Nanobody design against ribosomal protein uL29

The target was large ribosomal subunit protein uL29, from the Terrabacteria group.

Target sequence: MEALLQLDHDGLAEELESAHRELFNLRFQASTSQLTDISELKKARRQIARIKTLIRTRELEEEGNVGISIEE

Starting nanobody, numbered sequentially along the chain: QVQLQESGGGSVQAGGSLTLSCAASGYISNILMMGWFRQAPGKENEGVAAIDVKRGSTTYADSVKGRFTISRDNAKDTVYLRMNSLKPEDTAIYYCASNALVPGTYDEYEYWGQGTQVTVSS

This is the structural model for those sequences.
Amino acid sequence: MEALLQLDHDGLAEELESAHRELFNLRFQASTSQLTDISELKKARRQIARIKTLIRTRELEEEGNVGISIEE
Amino acid sequence: QVQLQESGGGSVQAGGSLTLSCAASGYISNILMMGWFRQAPGKENEGVAAIDVKRGSTTYADSVKGRFTISRDNAKDTVYLRMNSLKPEDTAIYYCASNALVPGTYDEYEYWGQGTQVTVSS
């Protein structure tokens, strides 16, 4: 079960901040040659995109005055 | 819309110490990470130390671990880099940097200070 789906708008916003902190850290590690797995940068960017999509979906649901639950 | 001001640079003999300061001002509530990067002549910019503004966790380049300490003054929105046991290879321009998210769009932006020179003589 995807934990992101259980978060409200404020929870998703906090998770997005956390994802950007992680991306900053990965870029930092790359600049010091300490990053051994370059795919971590792509994974971090994908996570950011997923969270942004969920935030946008929740905003559209609120504008349409419909439930905010997302089923898989 | 975030301004970063470095201070504390200068010249010191090898083995000496310096403390750099980076004061943040402007719209600082959205800052996520703050840190120090350095650029020596003829070299690429490299990370030195970073701190998570909200959580306080830190990270360091391997070349400075055990010699440099990054810290934050919560009351002053200021980040410090305490540099001990300085070596000539630490000579560089040190830049303060941060990232923040723009409210609404959640776009990430990076902010940089103008840099402060650190010179370590052998």

All structures and outcomes described here were predicted by computation, and none was measured.

Mutant 1. Replacing the nanobody's L32→M, D52→I and R55→S was predicted to weaken binding sharply. L32 had rested against target E17, H20 and R21, and D52 had formed a salt bridge with R21. The mutant could not be placed reliably. Losing the bridge may have outweighed any relief from moving R55's positive charge away from R21. The starting design remained the incumbent.

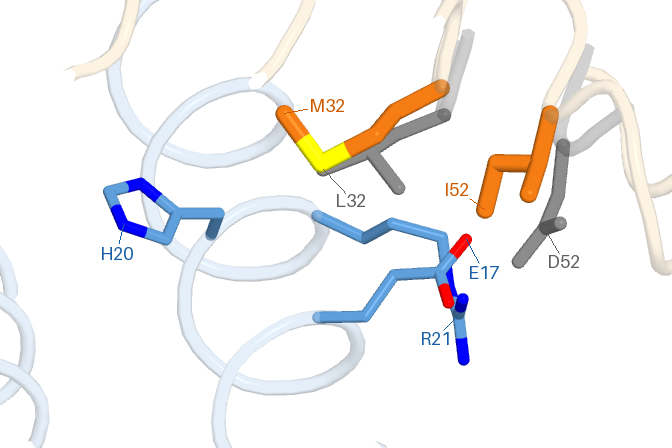
L32→M and D52→I beside target E17, H20 and R21, with old side chains gray, new ones orange and target residues blue. Each close-up shows one of several predicted models, with close polar atoms joined by dashes; the description keeps to bonds found in a majority of the models.

Mutant 2. With E108→A in CDR3, predicted affinity rose. Alanine gave up the glutamate's salt bridge to target R27 but kept contact with H20. Nearby, binder Y106 gained a backbone hydrogen bond to target H20, contact with K52 and a hydrogen bond to E59. The smaller side chain probably let the loop settle better, and this became the incumbent.

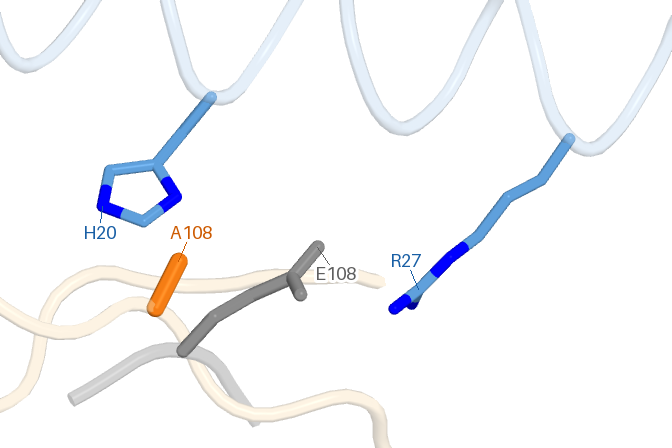
E108→A with target H20 and R27.

Mutant 3. E110→T, also in CDR3, left predicted affinity about the same. Threonine only grazed target R27, where glutamate had made a salt bridge, so that pairing seemed to be worth little. The incumbent stood.

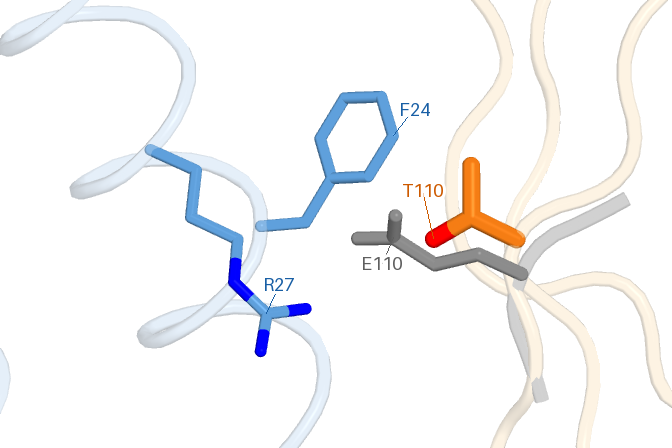
E110→T with target F24 and R27.

Mutant 4. Y109→E made no appreciable difference to predicted binding. Neither side chain at this CDR3 position made lasting contact with the target, and the replacement was not kept.

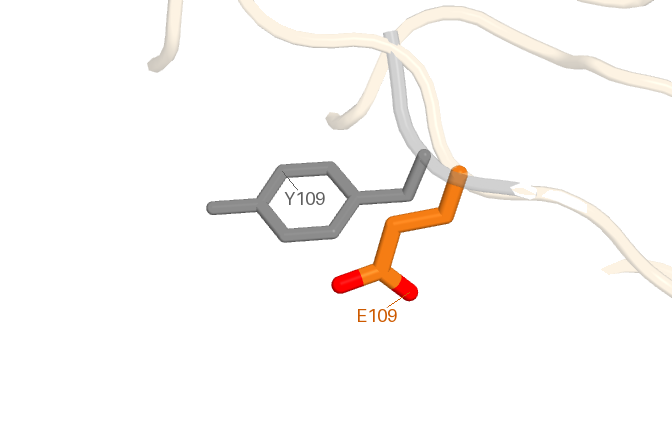
Y109→E, with no target residue near enough to draw.

Mutant 5. A50→I in CDR2 was predicted to strengthen binding. Alanine had reached only target F28, whereas isoleucine also lay against F24 and N25. The two phenylalanines sit one helical turn apart, and the larger hydrophobic side chain probably covered them more fully. This mutant took over as the incumbent.

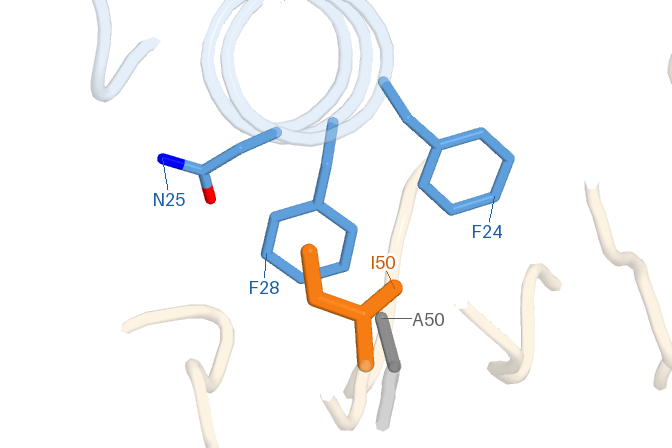
A50→I with target F24, N25 and F28.

Mutant 6. Together, I50→L, S98→D and Y106→D were predicted to diminish binding. Leucine kept the same partners, and position 98 still only brushed target F24. Aspartate at 106 lost the contact with target I55 and the hydrogen bond to E59, although binder N30 gained a hydrogen bond to target E17. Placing a charge beside the hydrophobic L16 and I55 was a plausible cost. The incumbent was retained.

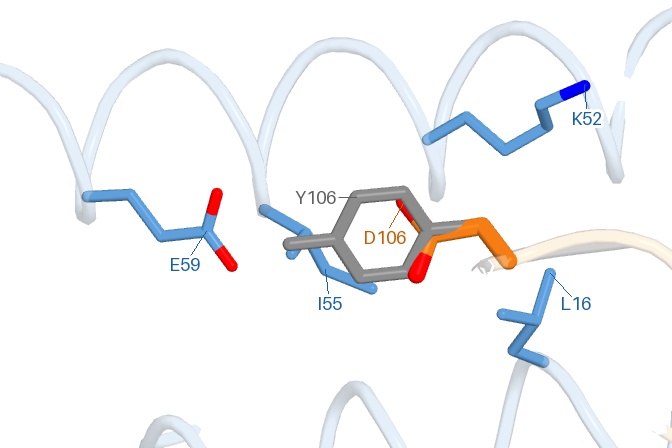
Y106→D with target L16, K52, I55 and E59.

Mutant 7. Predicted affinity held steady with D52→E in CDR2. Glutamate preserved the salt bridge to target R21 and also lay along that residue. Either acid seemed to serve, and the incumbent kept its aspartate.

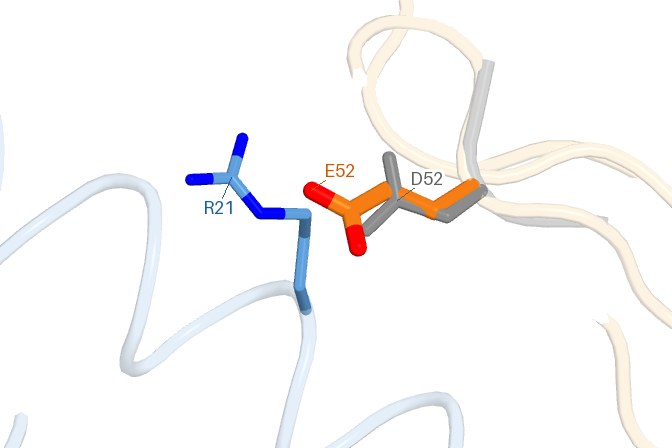
D52→E with target R21.

Mutant 8. The combination of S29→G, Y106→L and E110→T was predicted to boost binding. Leucine kept tyrosine's contacts with target L16, K52 and I55 and its backbone hydrogen bond to H20, giving up the bond to E59. Threonine shed the R27 salt bridge, and binder N99 lost a hydrogen bond to the target's H20 backbone. Since position 29 in CDR1 made no steady contact and E110→T had been neutral alone, a better fit by leucine was a reasonable but unproven explanation. All three entered the incumbent.

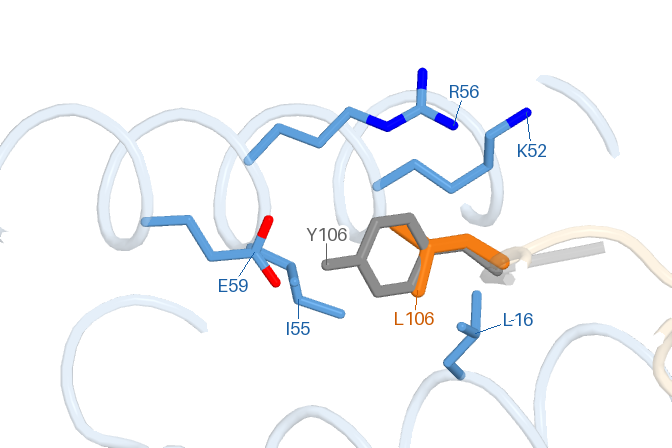
Y106→L with target L16, K52, I55, R56 and E59.

Mutant 9. K54→R in CDR2 had little effect on predicted binding. Arginine exchanged a salt bridge with target E14 for one with E17, while coming close to the like-charged R21. The incumbent did not change.

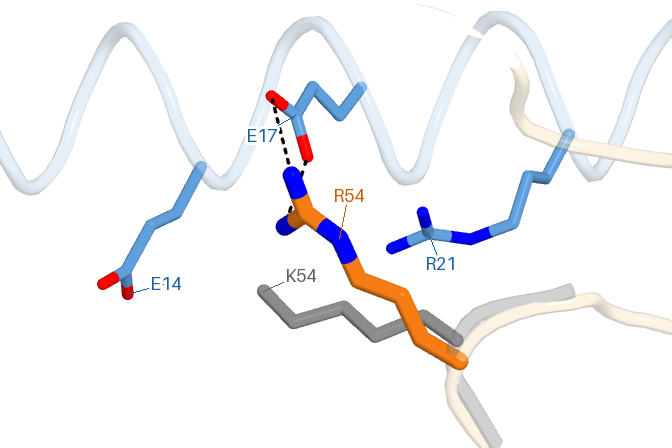
K54→R with target E14, E17 and R21.

Mutant 10. After T59→I in CDR2, predicted affinity was essentially unchanged. Isoleucine kept the contact with target F28 and extended to N25, with no evident benefit. Threonine stayed.

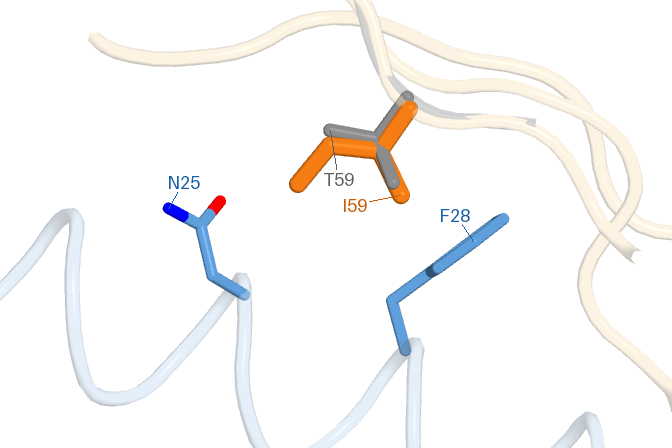
T59→I with target N25 and F28.

Mutant 11. K54→D, N99→W and A108→E sent predicted affinity steeply down. Aspartate traded the bridge to target E14 for one to R21 but sat near the acidic E17. Glutamate at 108 restored the R27 bridge and contacted H20 and F24. Tryptophan also met target F24, while binder F37 lost hold of that ring and L106 lost its backbone hydrogen bond to H20. The larger CDR3 residues may have crowded the interface, and the mutant was dropped.

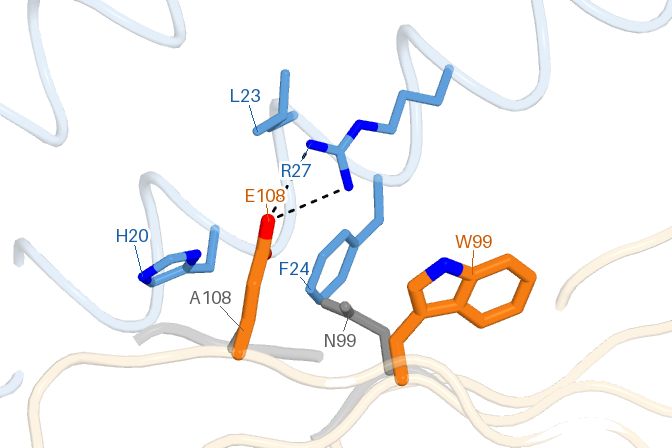
A108→E and N99→W with target H20, L23, F24 and R27.

Mutant 12. L32→N, L106→V and D107→Y were predicted to weaken binding greatly. Asparagine in CDR1 hydrogen-bonded to the backbone of target E17 but lost R21, and valine kept leucine's partners. Tyrosine barely reached target H20 and K52, where aspartate had made a salt bridge to the lysine. That lost pairing was one likely cost, though it was not tested alone. The incumbent stood.

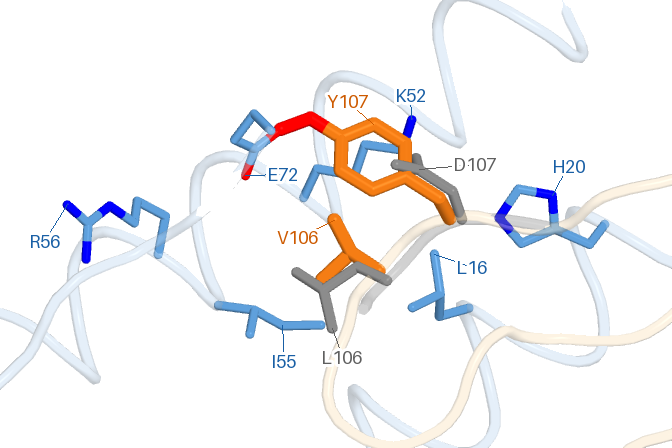
L106→V and D107→Y with target L16, H20, K52, I55 and R56.

Mutant 13. Predicted affinity fell a long way with N99→G, L106→D and A108→D. Glycine scarcely met target F24, and D106 lost L16, I55 and the hydrogen bond to H20. D108 bridged to target R27, but the pose shifted, and framework residues F37, A61 and D62 lost their respective contacts with target F24, T32 and Q34. A salt bridge apparently could not make up for the lost packing, and nothing was carried forward.

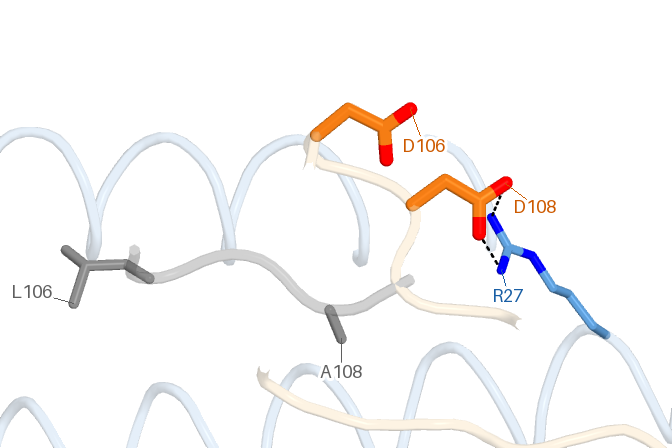
L106→D and A108→D with target R27, the old binder overlaid on the new pose.

Mutant 14. L32→E, D52→G and L101→F were predicted to diminish binding severely. No dependable pose emerged, so the new contacts could not be read. The replacements removed the acid paired with target R21 and altered both leucines that had rested on E17, any of which could have mattered. The incumbent was kept.

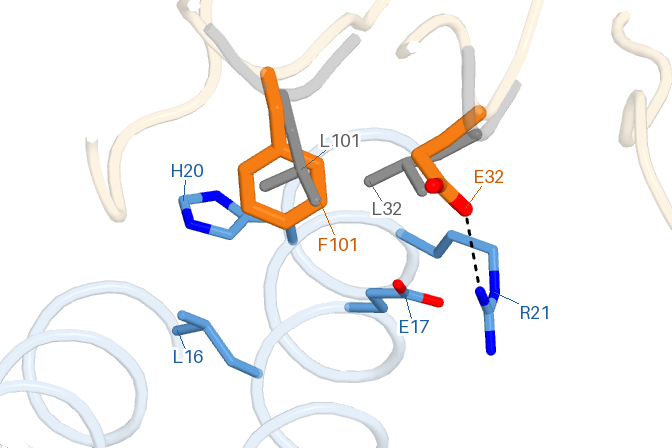
L32→E and L101→F with target L16, E17, H20 and R21.

Mutant 15. With D52→K, L106→I and A108→R, predicted affinity dropped sharply. The binding mode was again uncertain. Lysine replaced the partner of target R21 with a like charge, and arginine filled a position near target R27 that had favored alanine, so repulsion and crowding were both plausible. The incumbent remained.

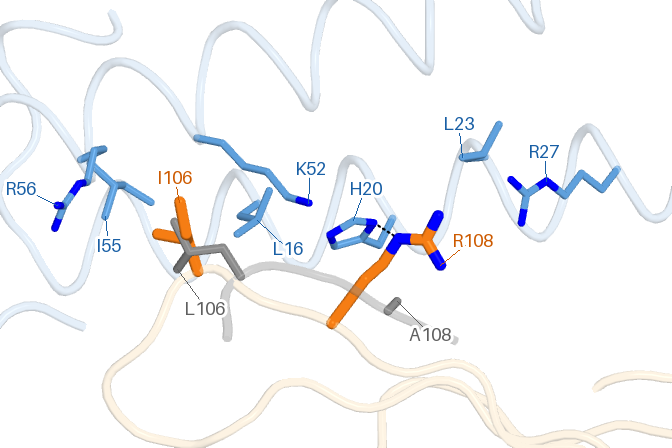
L106→I and A108→R with target L16, H20, R27, K52 and I55.

Mutant 16. D52→E, N99→L and Y109→E together were predicted to strengthen binding. Leucine in CDR3 lay against target H20 as well as F24, although binder L101 let go of H20. E52 kept the bridge to target R21, binder R55 no longer sat close to that arginine, and E109 made no steady contact. Both glutamates had been neutral alone in earlier backgrounds, which pointed to leucine without isolating it. This became the incumbent.

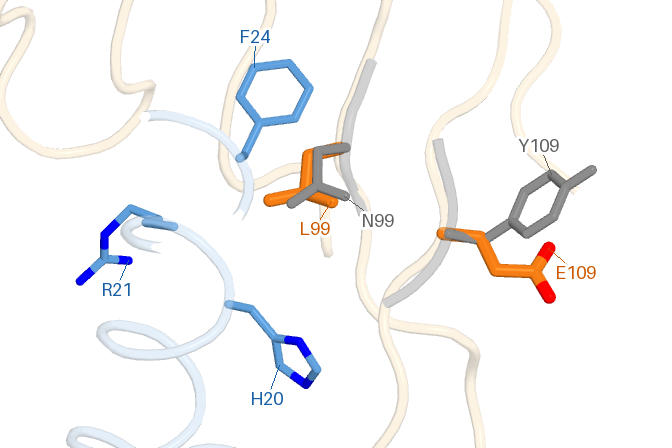
N99→L and Y109→E with target H20, R21 and F24.

Mutant 17. T59→V neither raised nor lowered predicted affinity appreciably. Valine met target F28 just as the similarly shaped threonine had, suggesting that the hydroxyl mattered little. It was not adopted.

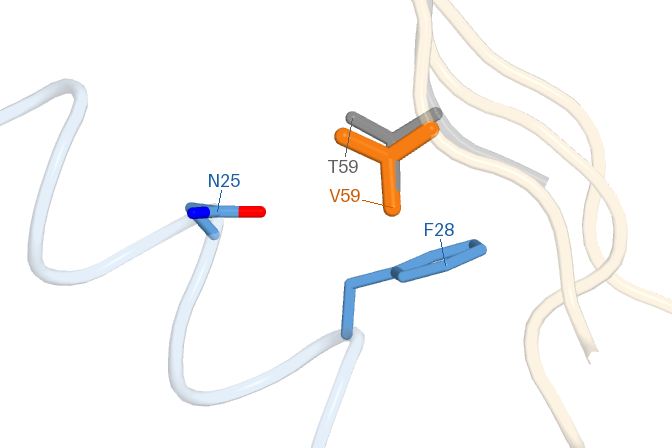
T59→V with target N25 and F28.

Mutant 18. L99→M, L106→R and A108→V were predicted to weaken binding substantially. Methionine added contact with target R21 as binder L32 lost it, arginine kept leucine's partners and added a salt bridge to target E59, and valine still touched H20. These contacts did not explain so large a fall. The incumbent held.

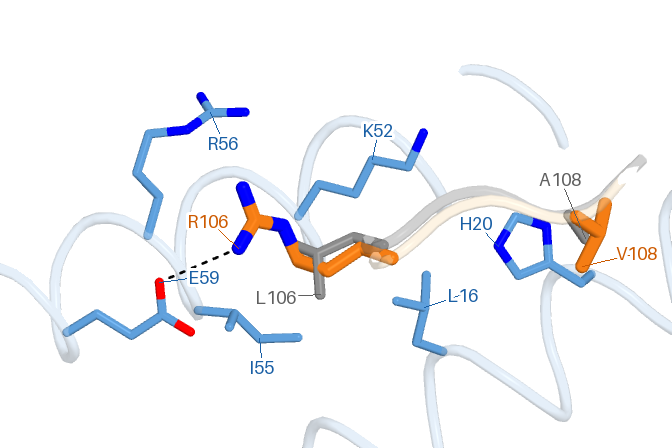
L106→R and A108→V with target L16, H20, K52, I55 and E59.

The best design overall was mutant 16, which carried S29→G, A50→I, D52→E, N99→L, Y106→L, E108→A, Y109→E and E110→T. Its interface was modelled with confidence, and its predicted binding was far stronger than that of the starting nanobody.

Final sequence: QVQLQESGGGSVQAGGSLTLSCAASGYIGNILMMGWFRQAPGKENEGVAIIEVKRGSTTYADSVKGRFTISRDNAKDTVYLRMNSLKPEDTAIYYCASLALVPGTLDAETYWGQGTQVTVSS

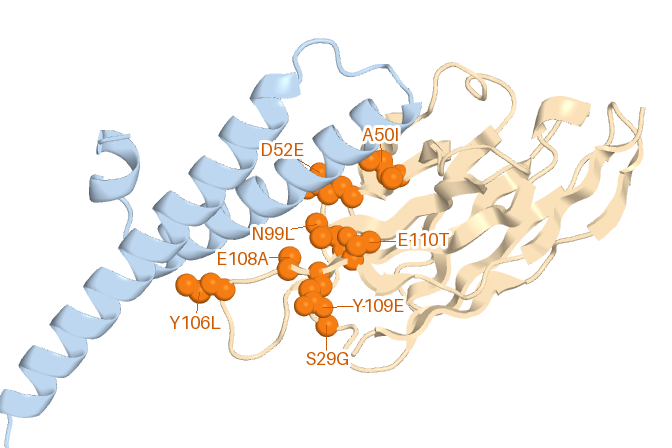
The final complex, with the target pale blue, the binder pale orange and side chains that differ from the start as orange spheres.

The predictions favored hydrophobic cover for the target's helical face at H20, F24 and F28, supplied by binder M33, F37, I50 and L99. They also favored leucine at binder 106 against target L16, K52 and I55, with its backbone bonded to H20, and a small alanine at 108. Around this core, binder L32 and L101 rested on target E17, an acid at binder 52 paired with target R21, and binder D107 paired with target K52. Framework G47, A61 and D62 held target S31, T32 and Q34. Binder positions 59, 109 and 110 tolerated the replacements tried.

The predictions argued against giving up the acid at binder 52, charging 106 or enlarging 108, although most of that evidence came from combined replacements. Salt bridges to target R27 appeared dispensable, and close fit with moderately sized hydrophobic side chains generally fared better than added charge or bulk.